# Nanobody variants against a DUF6966 domain-containing protein

Target, a DUF6966 domain-containing protein from Gammaproteobacteria: MYENIRVQLTEMISLLEDEKSDWWVKHFKRALSAFDSNEFLNCANIIMAGSGGIGSLNDLVLGQSTNAKGEFCWKANADELNQKYKHLLGELYAFSKSVQKGS

Starting nanobody: EVQLVESGGRLVRTGGSLRLSCAASGFTFSNYHMGWFRQAPGKEREVVAAILSGTGITWHADFVKGRFTISRDNAKNTVYLQMNSLKPEDTAVYYCAAEDRRDEENYPAYWGQGTQVTVSS

Predicted structure:
Amino acid sequence: MYENIRVQLTEMISLLEDEKSDWWVKHFKRALSAFDSNEFLNCANIIMAGSGGIGSLNDLVLGQSTNAKGEFCWKANADELNQKYKHLLGELYAFSKSVQKGS
Amino acid sequence: EVQLVESGGRLVRTGGSLRLSCAASGFTFSNYHMGWFRQAPGKEREVVAAILSGTGITWHADFVKGRFTISRDNAKNTVYLQMNSLKPEDTAVYYCAAEDRRDEENYPAYWGQGTQVTVSS
Repeated sequence: MYENIRVQLTEMISLLEDEKSDWWVKHFKRALSAFDSNEFLNCANIIMAGSGGIGSLNDLVLGQSTNAKGEFCWKANADELNQKYKHLLGELYAFSKSVQKGS
Repeated sequence: EVQLVESGGRLVRTGGSLRLSCAASGFTFSNYHMGWFRQAPGKEREVVAAILSGTGITWHADFVKGRFTISRDNAKNTVYLQMNSLKPEDTAVYYCAAEDRRDEENYPAYWGQGTQVTVSS
């Protein structure tokens, strides 16, 4: 029923692994575990627990790097990384809000 | 000819606000990530904020988070820095800079001449 959501969870985990966002990798792995146990409300609650302000999923910026001088710079594919992240996050939020409303 | 021209720097009191502008010409603005850097007397230049060319996603250094906001208007070829809750430590020359979105070199290709911001106590 939610087959596309599982795909999106695994894509999010892979993206965050490639970006070395270890805290959020663990977060979404907990959500995926709940999903695979058919605990869809628990999955939704885990996903939405990451939403909010400073330091949350809404504040996460991918594609950050450091040049040879130790200064902040963007990775060459930073636009693509953030586009994919925002898309996946939006889909997972929509799923989670739908489940939380009792669907 | 590539030009980046900053404006809006002036003397302001602690707690005040200021908006810097950087007008760009001579290149395809929408292909460039833009950034603001600053350099105080006797210190190395440091990155303040950056904004992606495609998505418009922003990054801000920790020392300005919550106070400064970078933005861009691709129709006007202009990047801005809104500075709120200014402190004496923000006193510096502020430079805008442009980095080609596709280059792996990780350094700005173009720099402005700078605009002076002075924050009095």

The site spans target strand residues F72, C73 and W74, loop residues K75 and A76, and a helical stretch carrying A78, D79 and Q83. The starting binder sets CDR1 against W74, CDR2 across F72, W74 and D79, and CDR3 along N67, C73 and A76. Numbering runs sequentially along each chain and follows no antibody scheme. All structures and outcomes are predictions, with no measurements behind them.

## Candidate 1: T58A+P108F

With T58A+P108F, modelled binding rises sharply over the start. In CDR3, P108 has no stable partner, whereas phenylalanine lies against target F72 and C73. Binder framework residues F37 and V47 also meet F72, suggesting a better-filled hydrophobic patch. Binder position 58 only grazes the target before and after, but either mutation could contribute. Both are carried forward.

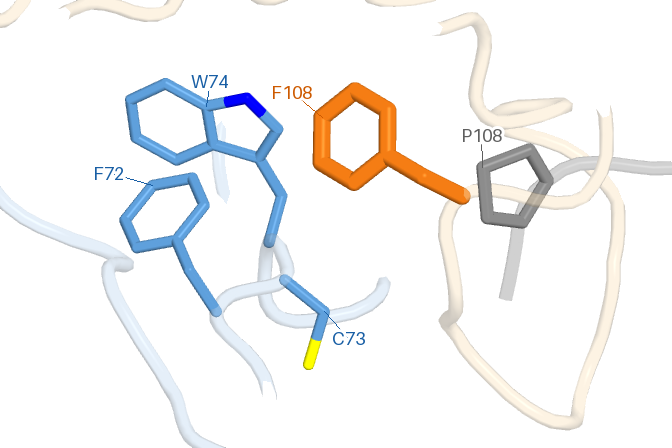
P108F beside target F72, C73 and W74, with the old side chain gray, the new one orange and target residues blue. These views use one predicted model apiece and draw its polar contacts as dashes; the text goes by what most predictions agree on, which may be fewer bonds.

## Candidate 2: I51V+L52Y

I51V+L52Y is predicted to give a far poorer binder than the best design so far. Tyrosine keeps leucine's contacts with target W74, A78 and D79 and adds a hydrogen bond to the A76 backbone. However, binder G54 and T55 lose their backbone bonds to D79, so the larger ring may displace CDR2. Binder position 51 remains marginal to the interface.

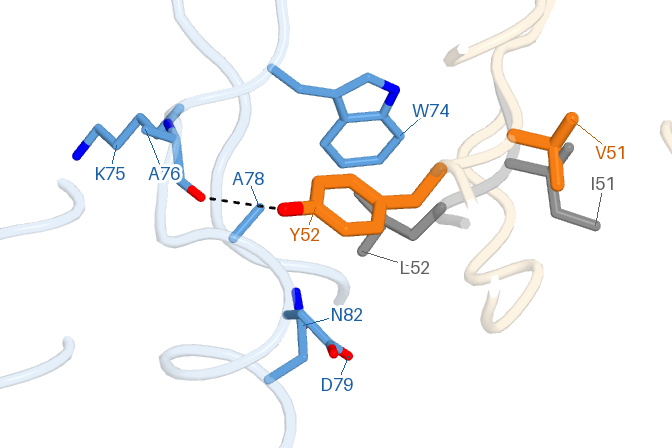
L52Y and I51V, with target W74, A76, A78 and D79.

## Candidate 3: H33Y+R101A

With H33Y+R101A, the nanobody is expected to bind less tightly. Like histidine, Y33 in CDR1 rests on target W74, and it also reaches A78 and hydrogen-bonds to the K75 and A76 backbone. R101A removes a positive charge near target D79. That could outweigh the new bonds, although the arginine makes little direct contact.

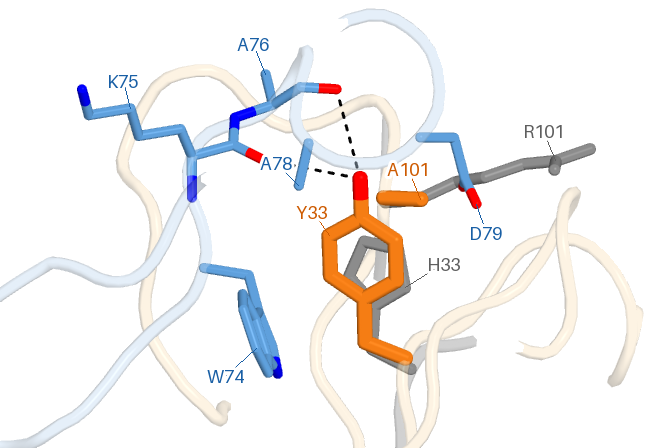
H33Y and R101A, with target W74, K75, A76, A78 and D79.

## Candidate 4: E99Q+F108P

E99Q+F108P likely leaves binding neither tighter nor looser. Glutamine preserves glutamate's contacts with target C73 and W74, including the bond to the W74 backbone. Proline gives up the packing on target F72 and C73, while binder W59, E104 and Y107 gain contacts. The effects may cancel, or F108 may matter less than it appears to. The pair is not kept.

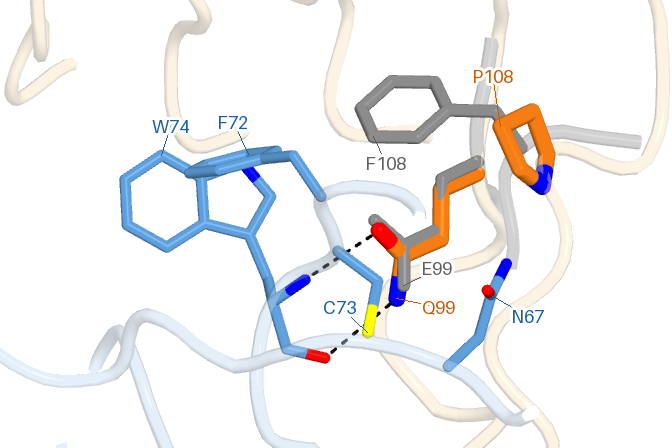
E99Q and F108P, with target N67, F72, C73 and W74.

## Candidate 5: I51Y+G54S

Modelled binding drops with I51Y+G54S. Binder G54 bonds through its backbone to target D79; serine loses that bond, and binder L52 slips off A78 and D79. Glycine may allow a loop shape that serine disfavors. Binder position 51 still only brushes target W74, though a bulky tyrosine could disturb CDR2 from within.

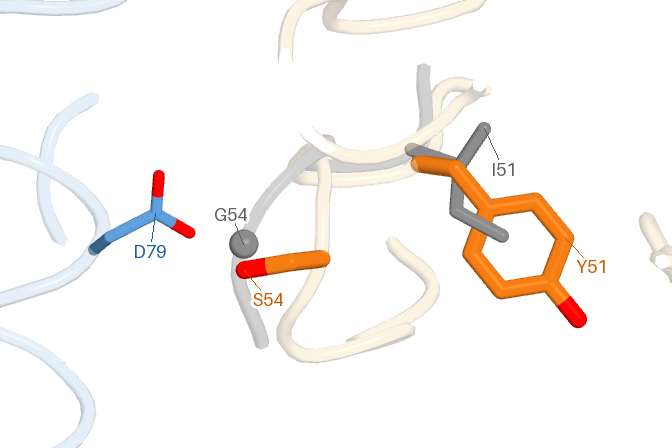
G54S and I51Y, with target D79.

## Candidate 6: T55S+N106D

With T55S+N106D installed, the prediction is an inferior binder. Serine retains threonine's hydrogen bonds to target D79 and its packing on D79 and Q83. Aspartate stays on target C73 and adds a backbone bond to N67. These contacts do not explain the decline.

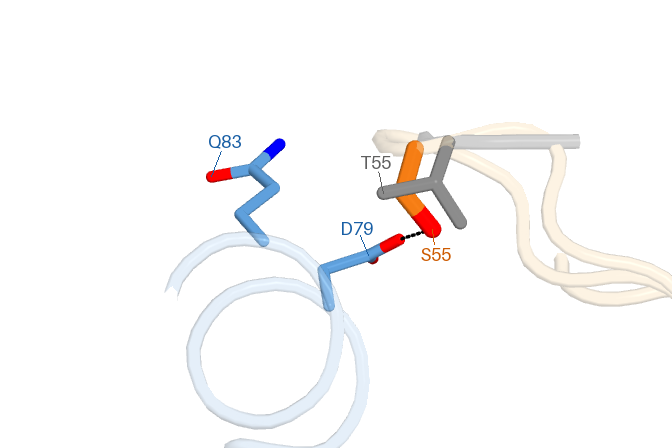
T55S beside target D79 and Q83.

## Candidate 7: S53H+N106V

The S53H+N106V variant is expected to bind less tightly. Histidine forms a hydrogen bond to target D79, which serine scarcely reaches, and valine sits on target C73 as asparagine does. No lost contact accounts for the result, and an extra bond to D79 evidently does not ensure a gain.

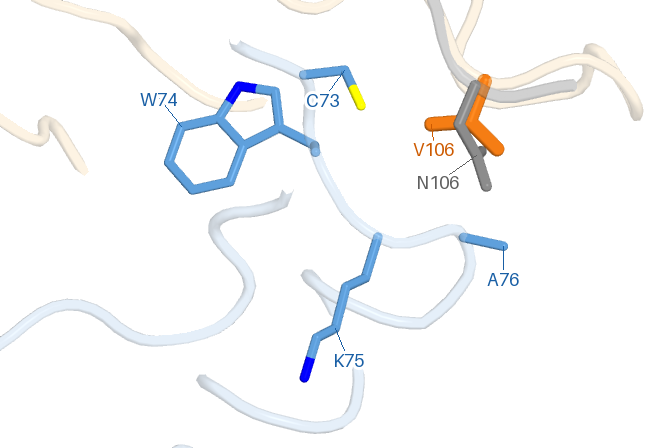
N106V beside target C73, W74, K75 and A76.

## Candidate 8: E99Q+N106S

E99Q+N106S likely makes a tighter binder than candidate 1, the best design so far. Serine keeps the contact with target C73 and adds hydrogen bonds to the W74 and A76 backbone, which its short hydroxyl side chain may fit better than an amide. Binder Q99 leaves C73 but holds its bond to W74, and binder F108 now also meets W74. Both mutations are carried forward.

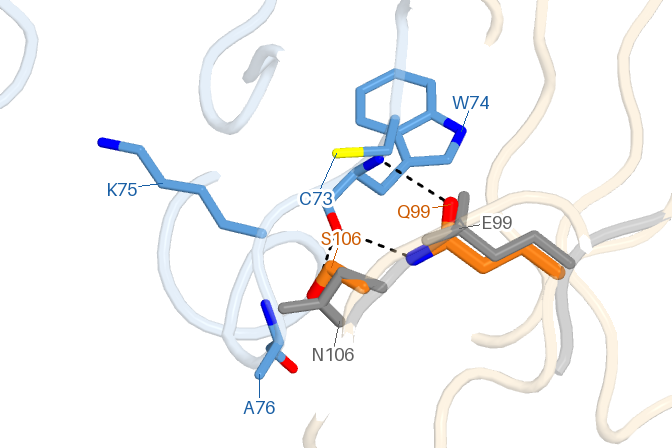
N106S and E99Q, with target C73, W74, K75 and A76.

## Candidate 9: I51L+S106F

Computed binding falls with I51L+S106F. Phenylalanine leans on target A76 and bonds through its backbone to N67, but serine's bonds to the W74 and A76 backbone disappear. This exposed stretch of target backbone probably prefers a small polar partner. Binder L51, like isoleucine, hardly reaches the target.

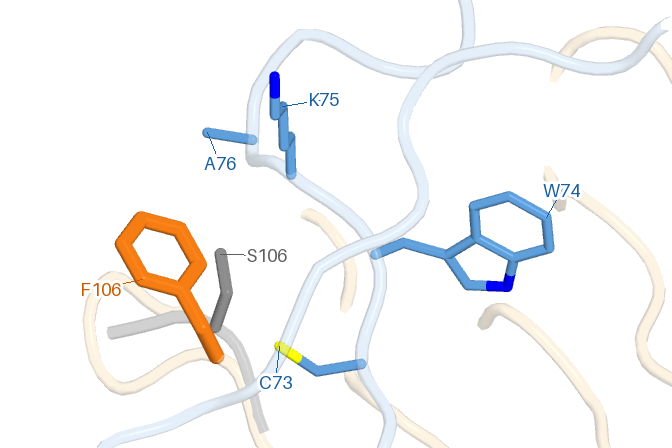
S106F beside target C73, W74, K75 and A76.

## Candidate 10: L52I+Q99Y

L52I+Q99Y yields a much poorer predicted binder. Isoleucine contacts the same target residues as leucine, while tyrosine keeps the bond to the target W74 backbone but loses glutamine's packing there. CDR2 also loosens: binder G54, I57 and W59 lose target D79, K86 and V61, respectively. Either isoleucine's branching near the backbone or tyrosine's bulk could shift the fit.

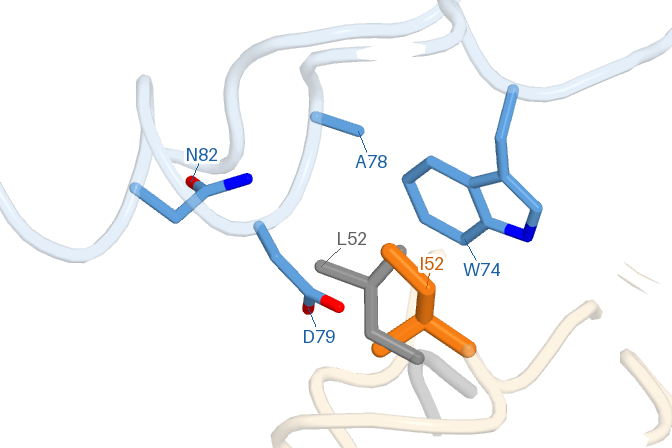
L52I beside target W74, A78, D79 and N82.

## Candidate 11: H33F+Q99F

With H33F+Q99F, binding is expected to be far weaker. Binder F33 extends its contacts from target W74 to A78 and D79. Binder F99 still touches W74 but cannot replace glutamine's hydrogen bond, possibly leaving a backbone group unpaired. The salt bridge from binder R45 to target E71 also goes.

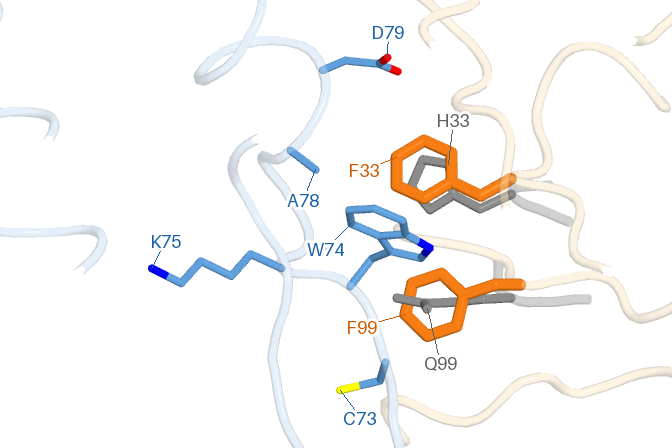
H33F and Q99F, with target C73, W74, A78 and D79.

## Candidate 12: T55D+Q99E

T55D+Q99E likely makes a much looser binder. Threonine holds target D79 through both backbone and side chain; aspartate loses both bonds and brings a like charge near that carboxylate. Binder E99 retains the bond to target W74, as it does in candidate 1, so T55D is the more plausible cause.

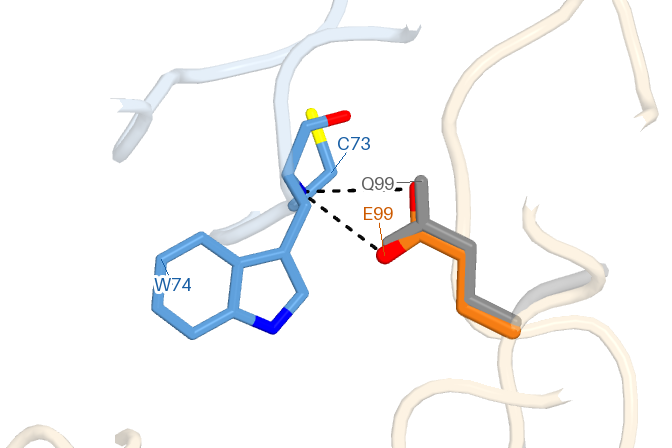
Q99E beside target C73 and W74.

## Candidate 13: T55G+F108P

Modelled binding drops steeply with T55G+F108P. Glycine loses threonine's hold on target D79 and Q83. Proline only skims target E71 and F72, whereas phenylalanine covers F72, C73 and W74. The binder thus gives up contacts on helix and strand together, which may explain the size of the loss.

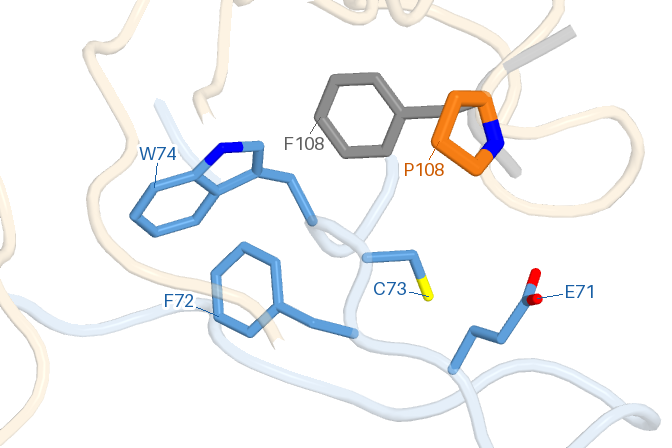
F108P beside target E71, F72, C73 and W74.

## Candidate 14: A58T+S106N

With A58T+S106N restoring two starting residues, the binder is predicted to be greatly inferior. Asparagine keeps target C73 but lacks serine's bonds to the W74 and A76 backbone. Binder F108 also leaves W74, and binder K65 leaves target I54. Binder position 58 only grazes target V61 either way, so any effect there is probably indirect.

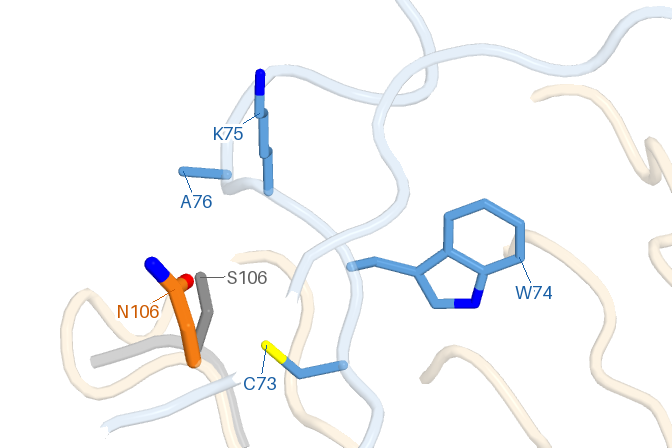
S106N beside target C73, W74, K75 and A76.

## Candidate 15: W59G+Y107W

With W59G+Y107W, the nanobody is expected to bind more loosely. Binder W59 spreads across target V61, Q64, F72 and W74, a largely hydrophobic surface that glycine cannot cover. The new W107 lies more closely against target N67 than tyrosine does, apparently without making up the difference.

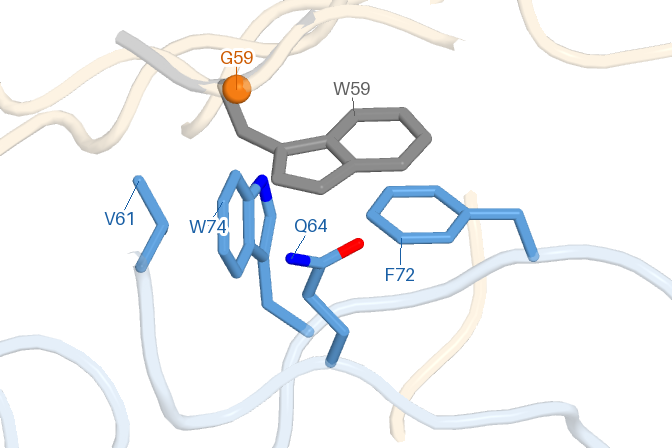
W59G beside target V61, Q64, F72 and W74.

## Candidate 16: L52Y+Y107V

L52Y+Y107V likely makes a far looser binder. The complex cannot be modelled reliably, so the new contacts are unknown. Beforehand, binder L52 nestles against target W74, A78 and D79, while binder Y107 is peripheral. Crowding by Y52 would be consistent with candidate 2.

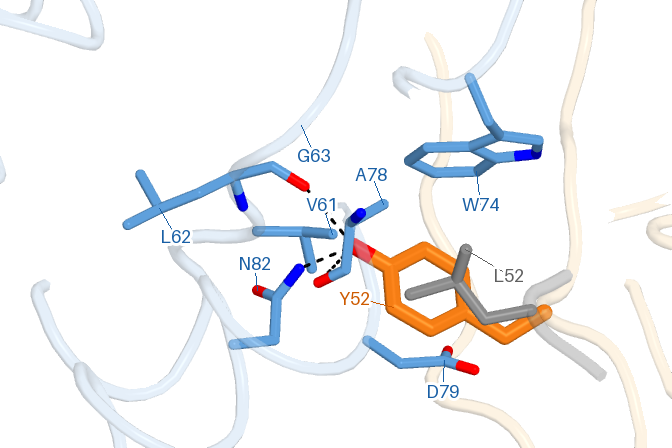
L52Y, with target V61, W74, A78, D79 and N82.

## Candidate 17: L52M+Q99I

Computed binding falls sharply with L52M+Q99I. Again, no trustworthy placement emerges, leaving only chemical inference. Isoleucine's side chain cannot make glutamine's bond to the target W74 backbone, and flexible methionine may fill leucine's space less well.

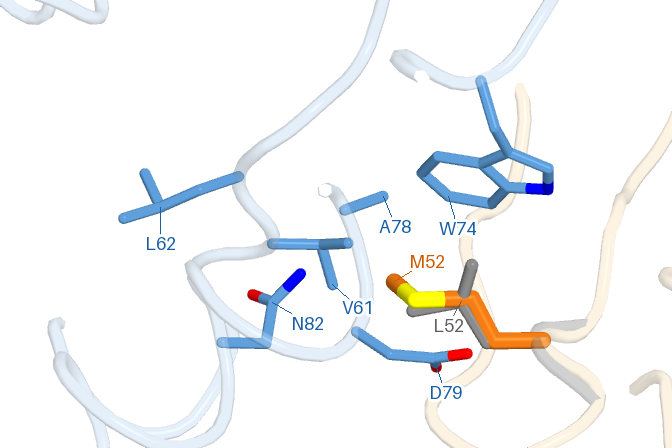
L52M, with target V61, W74, A78, D79 and N82.

## Candidate 18: S53A+Y107G

With S53A+Y107G installed, the binder is predicted to be superior to candidate 8. Before and after, binder position 53 only brushes target D79, and position 107 only brushes N67 and C73. The gains lie elsewhere: binder R101 forms salt bridges with target D79 and E80, and binder E104 hydrogen-bonds to target S65. Binder R45, A50 and L52 lose contacts with target E71, F72 and D79, respectively. Glycine may let CDR3 settle differently, though its effect cannot be separated from alanine's. Both mutations are kept.

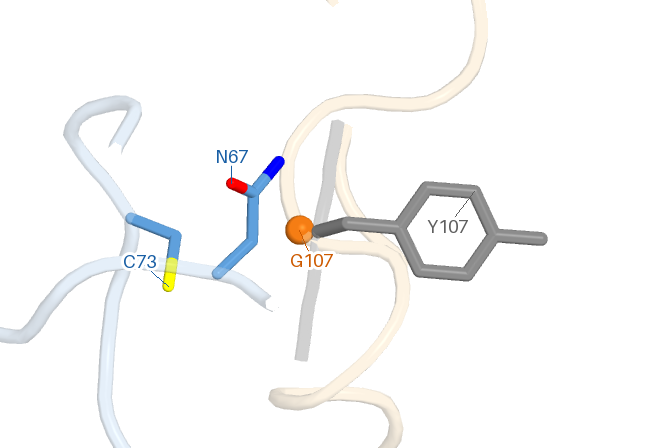
Y107G beside target N67 and C73.

## The design with S53A+T58A+E99Q+N106S+Y107G+P108F

Candidate 18 is the best overall, with a confidently modelled interface and far better predicted binding than the start.

Final sequence: EVQLVESGGRLVRTGGSLRLSCAASGFTFSNYHMGWFRQAPGKEREVVAAILAGTGIAWHADFVKGRFTISRDNAKNTVYLQMNSLKPEDTAVYYCAAQDRRDEESGFAYWGQGTQVTVSS

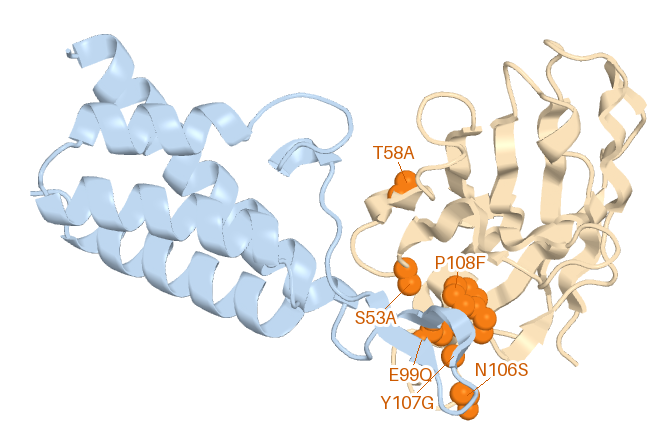
The whole complex, with the target pale blue, the binder pale orange and side chains that differ from the start as orange spheres.

## What the target wants from a binder

The predictions favor hydrophobic cover over target F72 and W74, supplied by binder H33, V47, A50, L52, W59 and F108. Large aromatics suit positions 59 and 108, although candidate 4 does without F108 at no net cost. Leucine suits position 52, where every candidate carrying tyrosine, isoleucine or methionine fares much worse.

At the target's acidic helix, they favor binder G54 and T55 hydrogen-bonding to D79, with R101 and R102 supplying positive charge near D79 and E80. Along the target backbone from W74 to A76, they favor a polar glutamine or glutamate at binder position 99 and a small serine at 106. In the final complex that serine bonds instead to target N67 through its backbone, and binder E104 takes up A76. Small residues at binder positions 53, 58 and 107 accompany gains despite little direct contact.

The predictions argue against bulky or nonpolar replacements at binder position 99, substitutions at G54 or T55, and stripping away W59. Added hydrogen bonds alone are a poor guide, since several candidates gain them and still rank lower. All mutations come in pairs, so each single-position preference remains an inference.